# A Nanobody Against a Transposase Zinc-Ribbon Protein

A tryptophan on a helix, with glutamates along the following turns, marks our site on a bacterial transposase zinc-ribbon domain-containing protein. None of the binders here has been made or tested, so all structures and binding effects are predictions.

Target: MGAKAKFSEGWCYETLREARWPNGTICPYCGQGRVTTHTRFTNTPRHRYLCLDCRRTFSDLTGTPFARTNLPLSTWFFCLQLSGQGLRTSELARELRVKWDTLLYMQRRLTLPLNRPGLIRRLREAAQEIQSE

Starting nanobody: QVQLVETGGGLVQAGGSLRLSCVASGGTFDIRRMGWFRQAPGKERDFVAGIFLKSQFIYYQDSVKGRFTISRDNAKNTVYLQMNSLKPEDTAVYYCKARWRSFSEEDPSYTVWGRGTLVTVSS

Numbering runs sequentially along each chain, without an antibody scheme. The nanobody's CDR2 loop covers that tryptophan, W11, while CDR1 meets the target's E18 and P22, and CDR3 reaches its R116, R122 and E129. Every variant mutates the nanobody, building on the best design so far, and is compared with that design.

## The loops around the tryptophan helix

What does R32K+F52L do? R32 hydrogen-bonds to the target's P22 backbone, and F52 lies across the target's W11, E14, T15 and E18.

Prediction: The effect is strongly negative, with no reliable binding pose. Both mutations look conservative, but lysine has fewer hydrogen-bonding options and leucine lacks a flat ring. Either could matter.

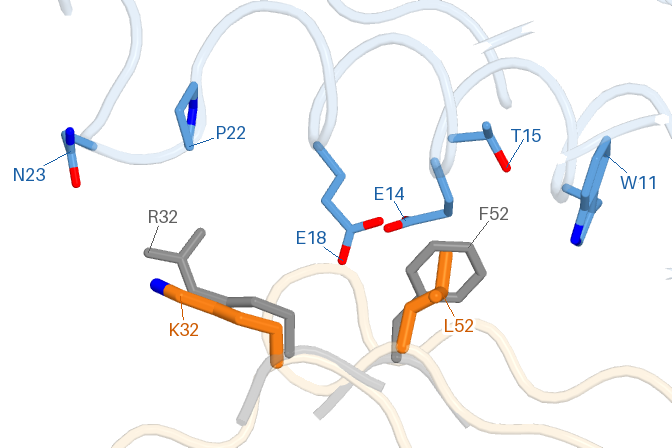
R32K+F52L, overlaid on the earlier pose near target W11, E18 and P22, with old side chains gray, new ones orange and target residues blue. Here and below, any dashes link polar atoms that lie close in one sampled model; some don't hold up in repeat predictions, and the text doesn't count them.

How about R32W+F57N? This changes the same arginine along with F57, which rests against the target's G10, W11 and E14.

Prediction: The pair is very harmful, and the nanobody cannot be placed with confidence. Tryptophan may be too bulky, or asparagine too small and polar to cover the helix.

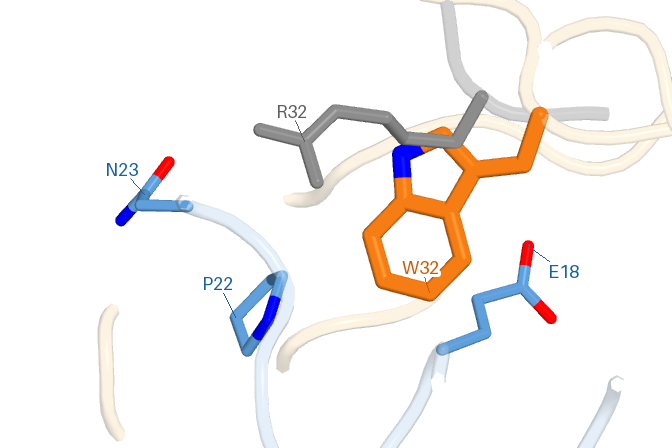
R32W beside target E18, P22 and N23.

What follows from F57G+Y59I, which replaces two CDR2 rings that touch the target's W11?

Prediction: A large negative effect follows, leaving no dependable pose. Glycine has no side chain and isoleucine branches near the backbone, so together they probably leave W11 poorly covered.

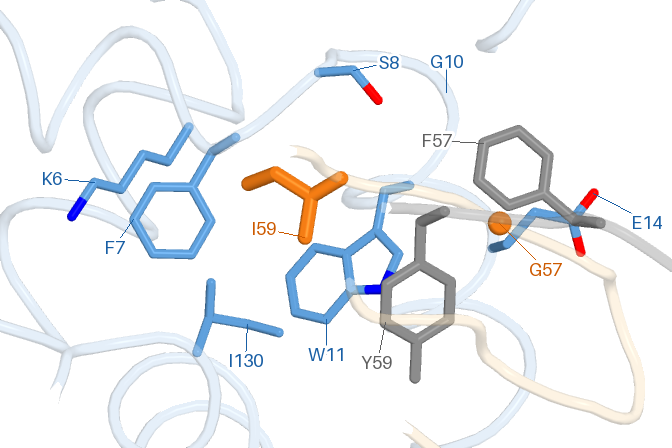
F57G+Y59I near target G10, W11, E14 and I130.

And R33Y+F103Y? In CDR1, R33 forms a salt bridge with the target's E18; in CDR3, F103 contacts the target's A19 and R122.

Prediction: This is very harmful, and no clear complex emerges. Losing the charge pair is a plausible cause, though the added hydroxyl at 103 could contribute.

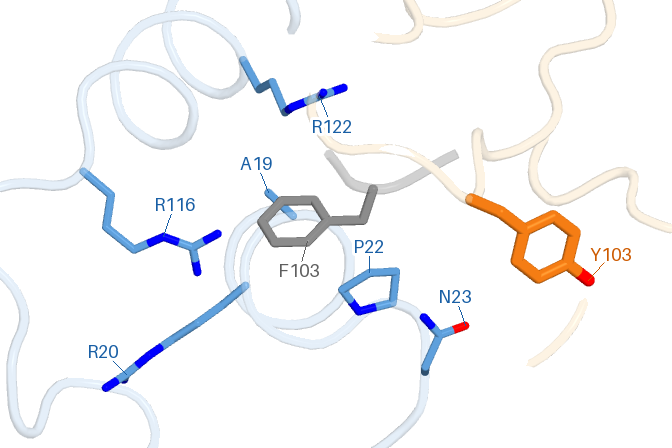
F103Y, overlaid on the earlier pose near target A19, N23 and R122.

What does F57E do alone, replacing the ring that lies on the target's G10, W11 and E14?

Prediction: Its effect is strongly negative, and the pose becomes uncertain. Glutamate probably costs twice, removing aromatic packing and bringing negative charge toward E14.

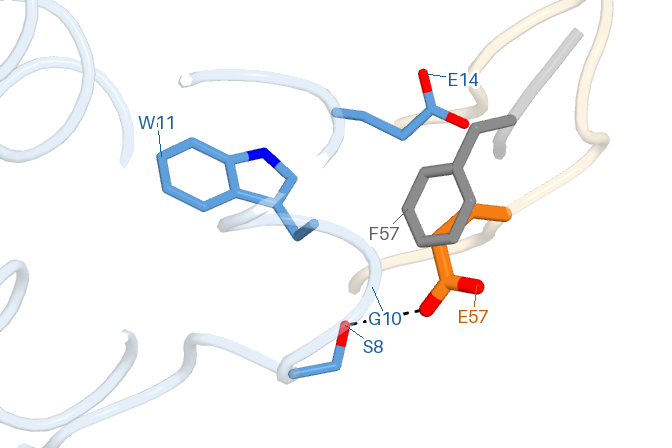
F57E beside target S8, G10, W11 and E14.

What about F57Y+R101V? The same ring gains a hydroxyl, while CDR3 loses an arginine that has no consistent target contact.

Prediction: The pair is helpful, and both mutations carry forward. Y57 keeps the old packing and adds hydrogen bonds to the target's S8 and W11 backbone. V101 settles against the target's E18 and R122, and neighboring CDR3 residues gain contacts too. Either mutation, or both, could supply the benefit.

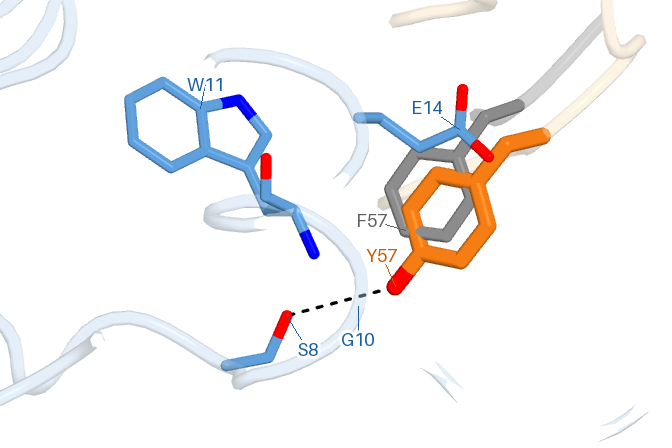
F57Y beside target S8, G10, W11 and E14.

How does F52N+Y59W fare? F52 spans the tryptophan helix, and Y59 now touches the target's W11 and I130.

Prediction: The effect is strongly negative, with no trustworthy pose. Shrinking one side chain and enlarging the other may spoil the fit around W11.

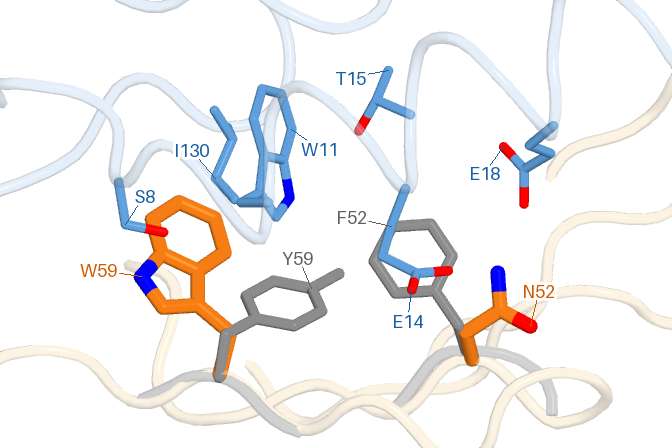
F52N+Y59W, overlaid on the earlier pose near target W11, T15 and I130.

What if Y59W comes alone, at that same contact with the target's W11 and I130?

Prediction: It is harmful, though less severely, which suggests that F52N adds damage of its own. W59 keeps W11 but loses I130, and CDR3 loses contacts with the target's L119 and R122. The larger ring may alter how the nanobody sits.

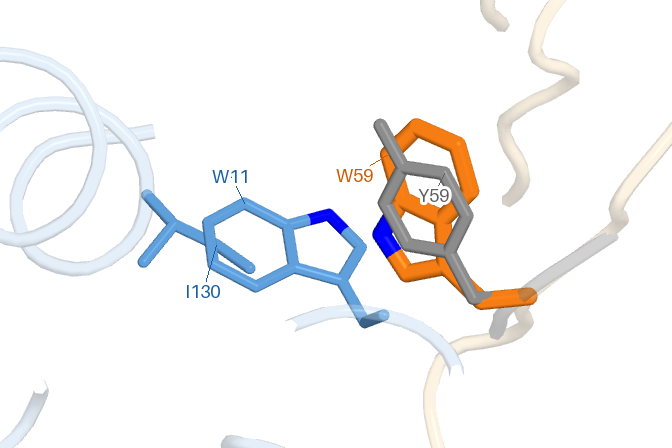
Y59W with target W11 and I130.

## The proline loop and the charged contacts

What happens with R32Y+F103L? R32 leans on the target's E18 and P22 and bonds to the P22 backbone, while F103 now touches the target's N23.

Prediction: The pair is harmless but brings no gain, and is not kept. Y32 reproduces the arginine's contacts, and L103 meets P22 and N23. Apparently neither the charge at 32 nor the ring at 103 is essential.

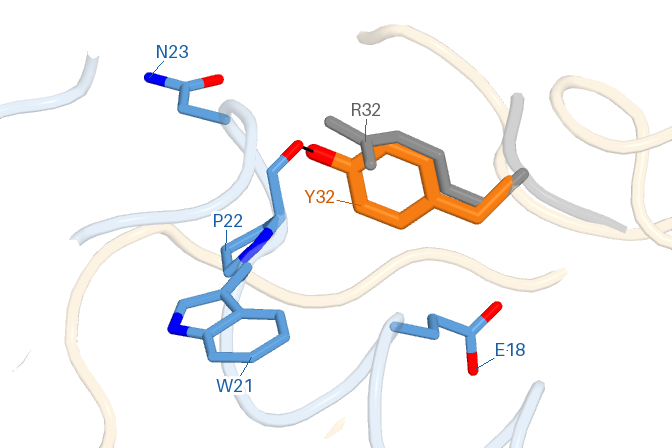
R32Y beside target E18, W21, P22 and N23.

Where does F52W+R99L lead? It enlarges the ring spanning the tryptophan helix and removes a CDR3 salt bridge to the target's E129.

Prediction: It is very harmful. W52 retains only the target's T15 and E18, L99 finds no lasting partner, and the nanobody's R33 switches its salt bridge from E18 to E129. The interface seems to rearrange into a poorer fit.

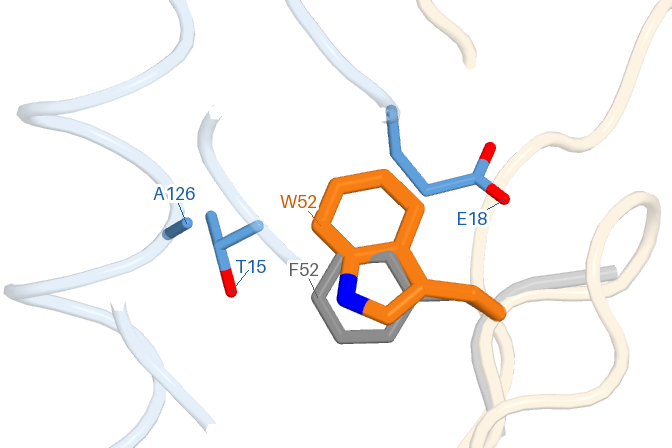
F52W near target T15, E18 and A126, with the old binder overlaid on the new pose.

What would you expect from T111D, at a CDR3 threonine that only grazes the target's E129?

Prediction: The effect is positive, and D111 is kept. It sits near E129, where like charges should repel, so its own contacts do not explain the result. Elsewhere, framework F37 gains contact with E129 and V101 with the target's P22, while R33 loses a hydrogen bond to the target's T15.

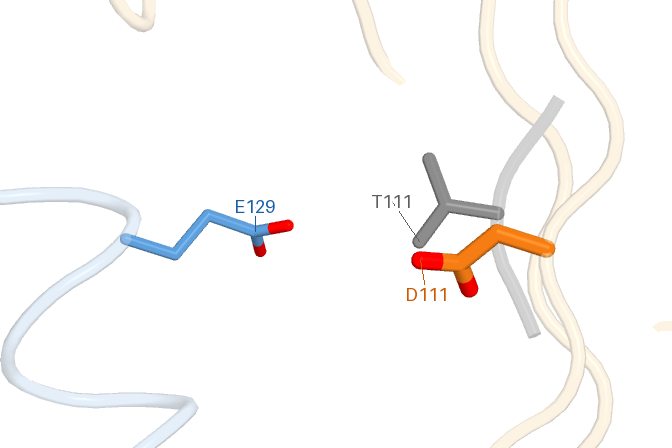
T111D beside target E129.

How about Y59M+V101G? Y59 contacts the target's W11, and V101 nestles among its E18, P22 and R122.

Prediction: These are very harmful together, and no convincing pose remains. A flexible methionine and a bare glycine may give up packing in two places at once.

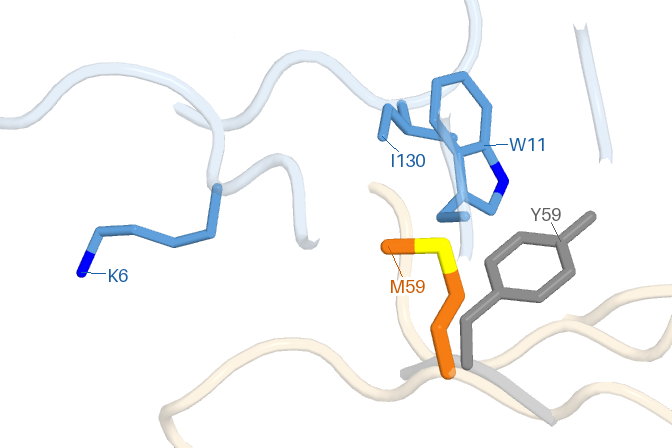
Y59M near target K6, W11 and I130.

And R33P+E105L? R33 pairs with the target's E18, while E105 in CDR3 pairs with the target's R116 and touches G118 and L119.

Prediction: The effect is strongly negative, leaving the binding mode unresolved. Neither replacement can form a salt bridge, and proline may also distort CDR1.

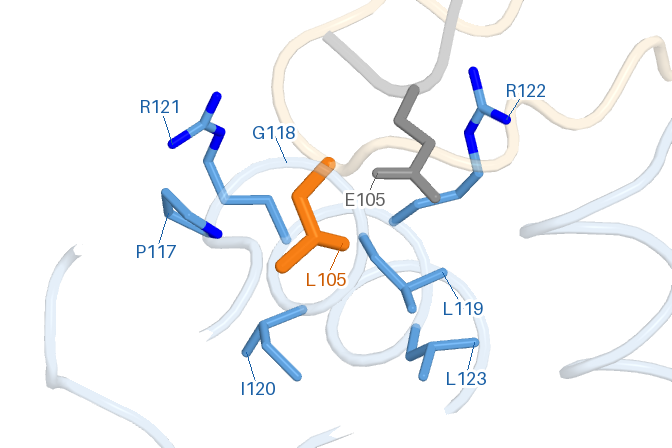
E105L, overlaid on the earlier pose near target G118, L119 and R122.

## CDR2 and its neighbors

What does F52K+R99L do, putting a charge in place of the ring over the target's W11 and E14 while removing R99's bridge to E129?

Prediction: It is very harmful, with no reliable placement. Lysine might seem suited to the nearby glutamates, but probably cannot replace the ring's broad surface. R99L may share the blame.

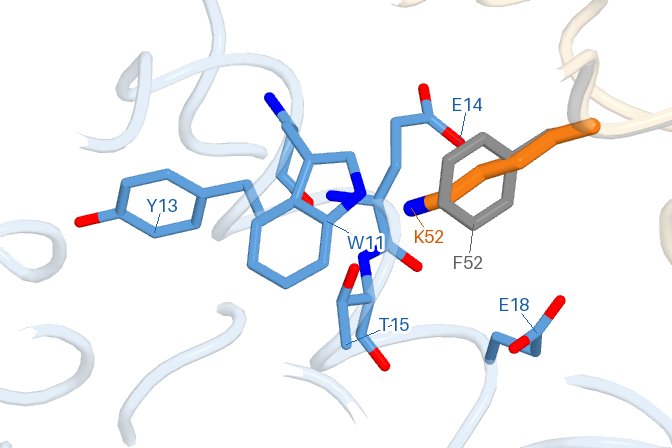
F52K, overlaid on the earlier pose near target W11, E14, T15 and E18.

What about F52L+Y59F, which keeps hydrophobic side chains at two positions touching the target's W11?

Prediction: Again the effect is strongly negative and the pose doubtful. F52L has now appeared in two very harmful pairs, hinting that ring shape matters, although the lost hydroxyl at 59 cannot be ruled out.

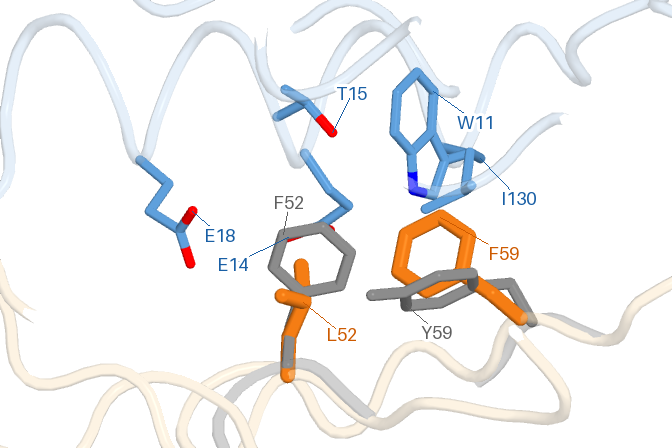
F52L+Y59F, overlaid on the earlier pose near target W11, E14 and I130.

How does Y57H fare? The tyrosine covers the target's G10, W11 and E14 and hydrogen-bonds to S8 and the W11 backbone.

Prediction: This single mutation is very harmful, and no well-defined complex results. Histidine is aromatic, but probably too small and polar to cover the helix as phenylalanine and tyrosine do.

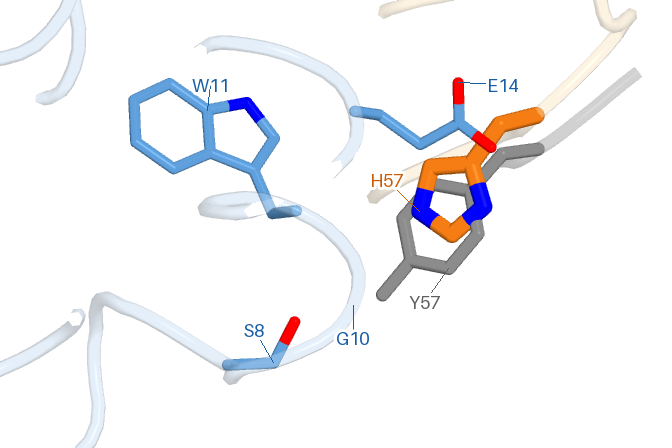
Y57H beside target S8, G10, W11 and E14.

What comes of S55D+S102G? S55 in CDR2 hydrogen-bonds to the target's E14, and the backbone of S102 in CDR3 bonds to the target's R122.

Prediction: The effect is large and negative, without a credible pose. Aspartate may repel E14, and glycine may loosen CDR3.

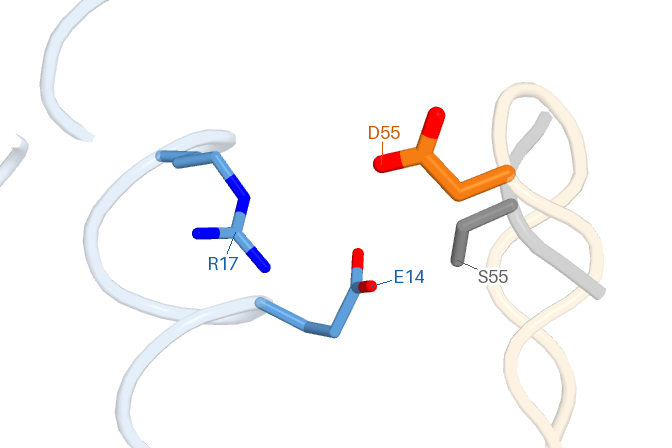
S55D near target E14 and R17.

And R32L+K54R? R32 now touches the target's E18 and hydrogen-bonds to its N23 and P22 backbone, while K54 in CDR2 has no regular partner.

Prediction: The pair is helpful and is kept. L32 rests on E18 and P22, and R54 takes over the backbone bond. The pose shifts: R99 trades the target's E129 for E18, D107 pairs with the target's R121, E106 replaces S102 in bonding to R122, and V101 leaves E18. The gain may come from this wider rearrangement, and neither mutation can be credited alone.

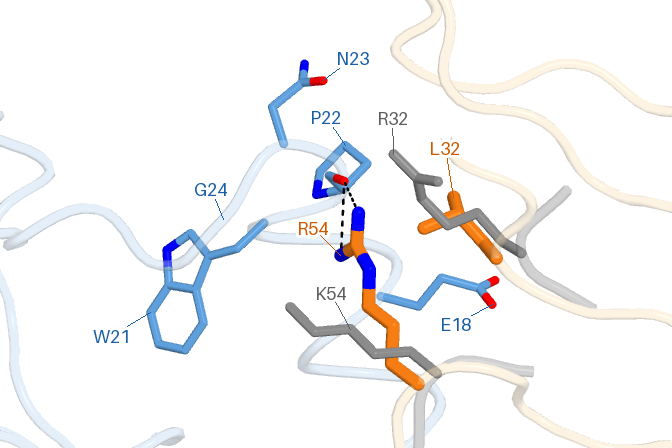
R32L+K54R near target E18, P22 and N23.

## The whole interface

The best design overall carries R32L+K54R+F57Y+R101V+T111D, and the predicted effect relative to the start is strongly positive, with a confidently modelled interface.

Final nanobody: QVQLVETGGGLVQAGGSLRLSCVASGGTFDILRMGWFRQAPGKERDFVAGIFLRSQYIYYQDSVKGRFTISRDNAKNTVYLQMNSLKPEDTAVYYCKARWVSFSEEDPSYDVWGRGTLVTVSS

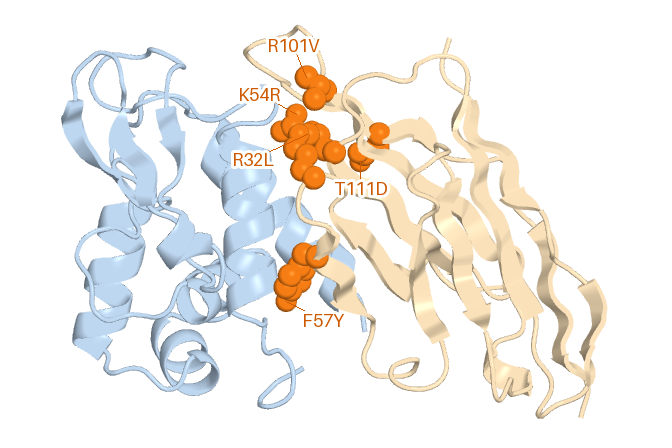
The final complex, with the target pale blue, the binder pale orange and the mutated side chains as orange spheres.

What does this target want from a binder? The predictions favor aromatic cover for its tryptophan helix, supplied by the nanobody's F52, Y57 and Y59. Single mutations support this at 57 and 59, while the case for F52 rests on pairs. Around those rings, they favor keeping S55 as a small hydrogen-bond donor to the target's E14 and R33 as a positive partner for E18, though this evidence also comes from pairs.

At the target's P22, the preferred arrangement combines nonpolar packing from position 32 with an arginine at 54 bonding to the backbone. CDR3 completes the modelled interface with K97, R99 and D107, opposite the target's E129, E18 and R121 respectively. Aspartate is favored at 111, for reasons that remain unclear.

The predictions argue against small or charged replacements for the CDR2 rings, tryptophan at 52 or 59, acidic side chains facing the target's E14, and combinations that strip out the salt bridges.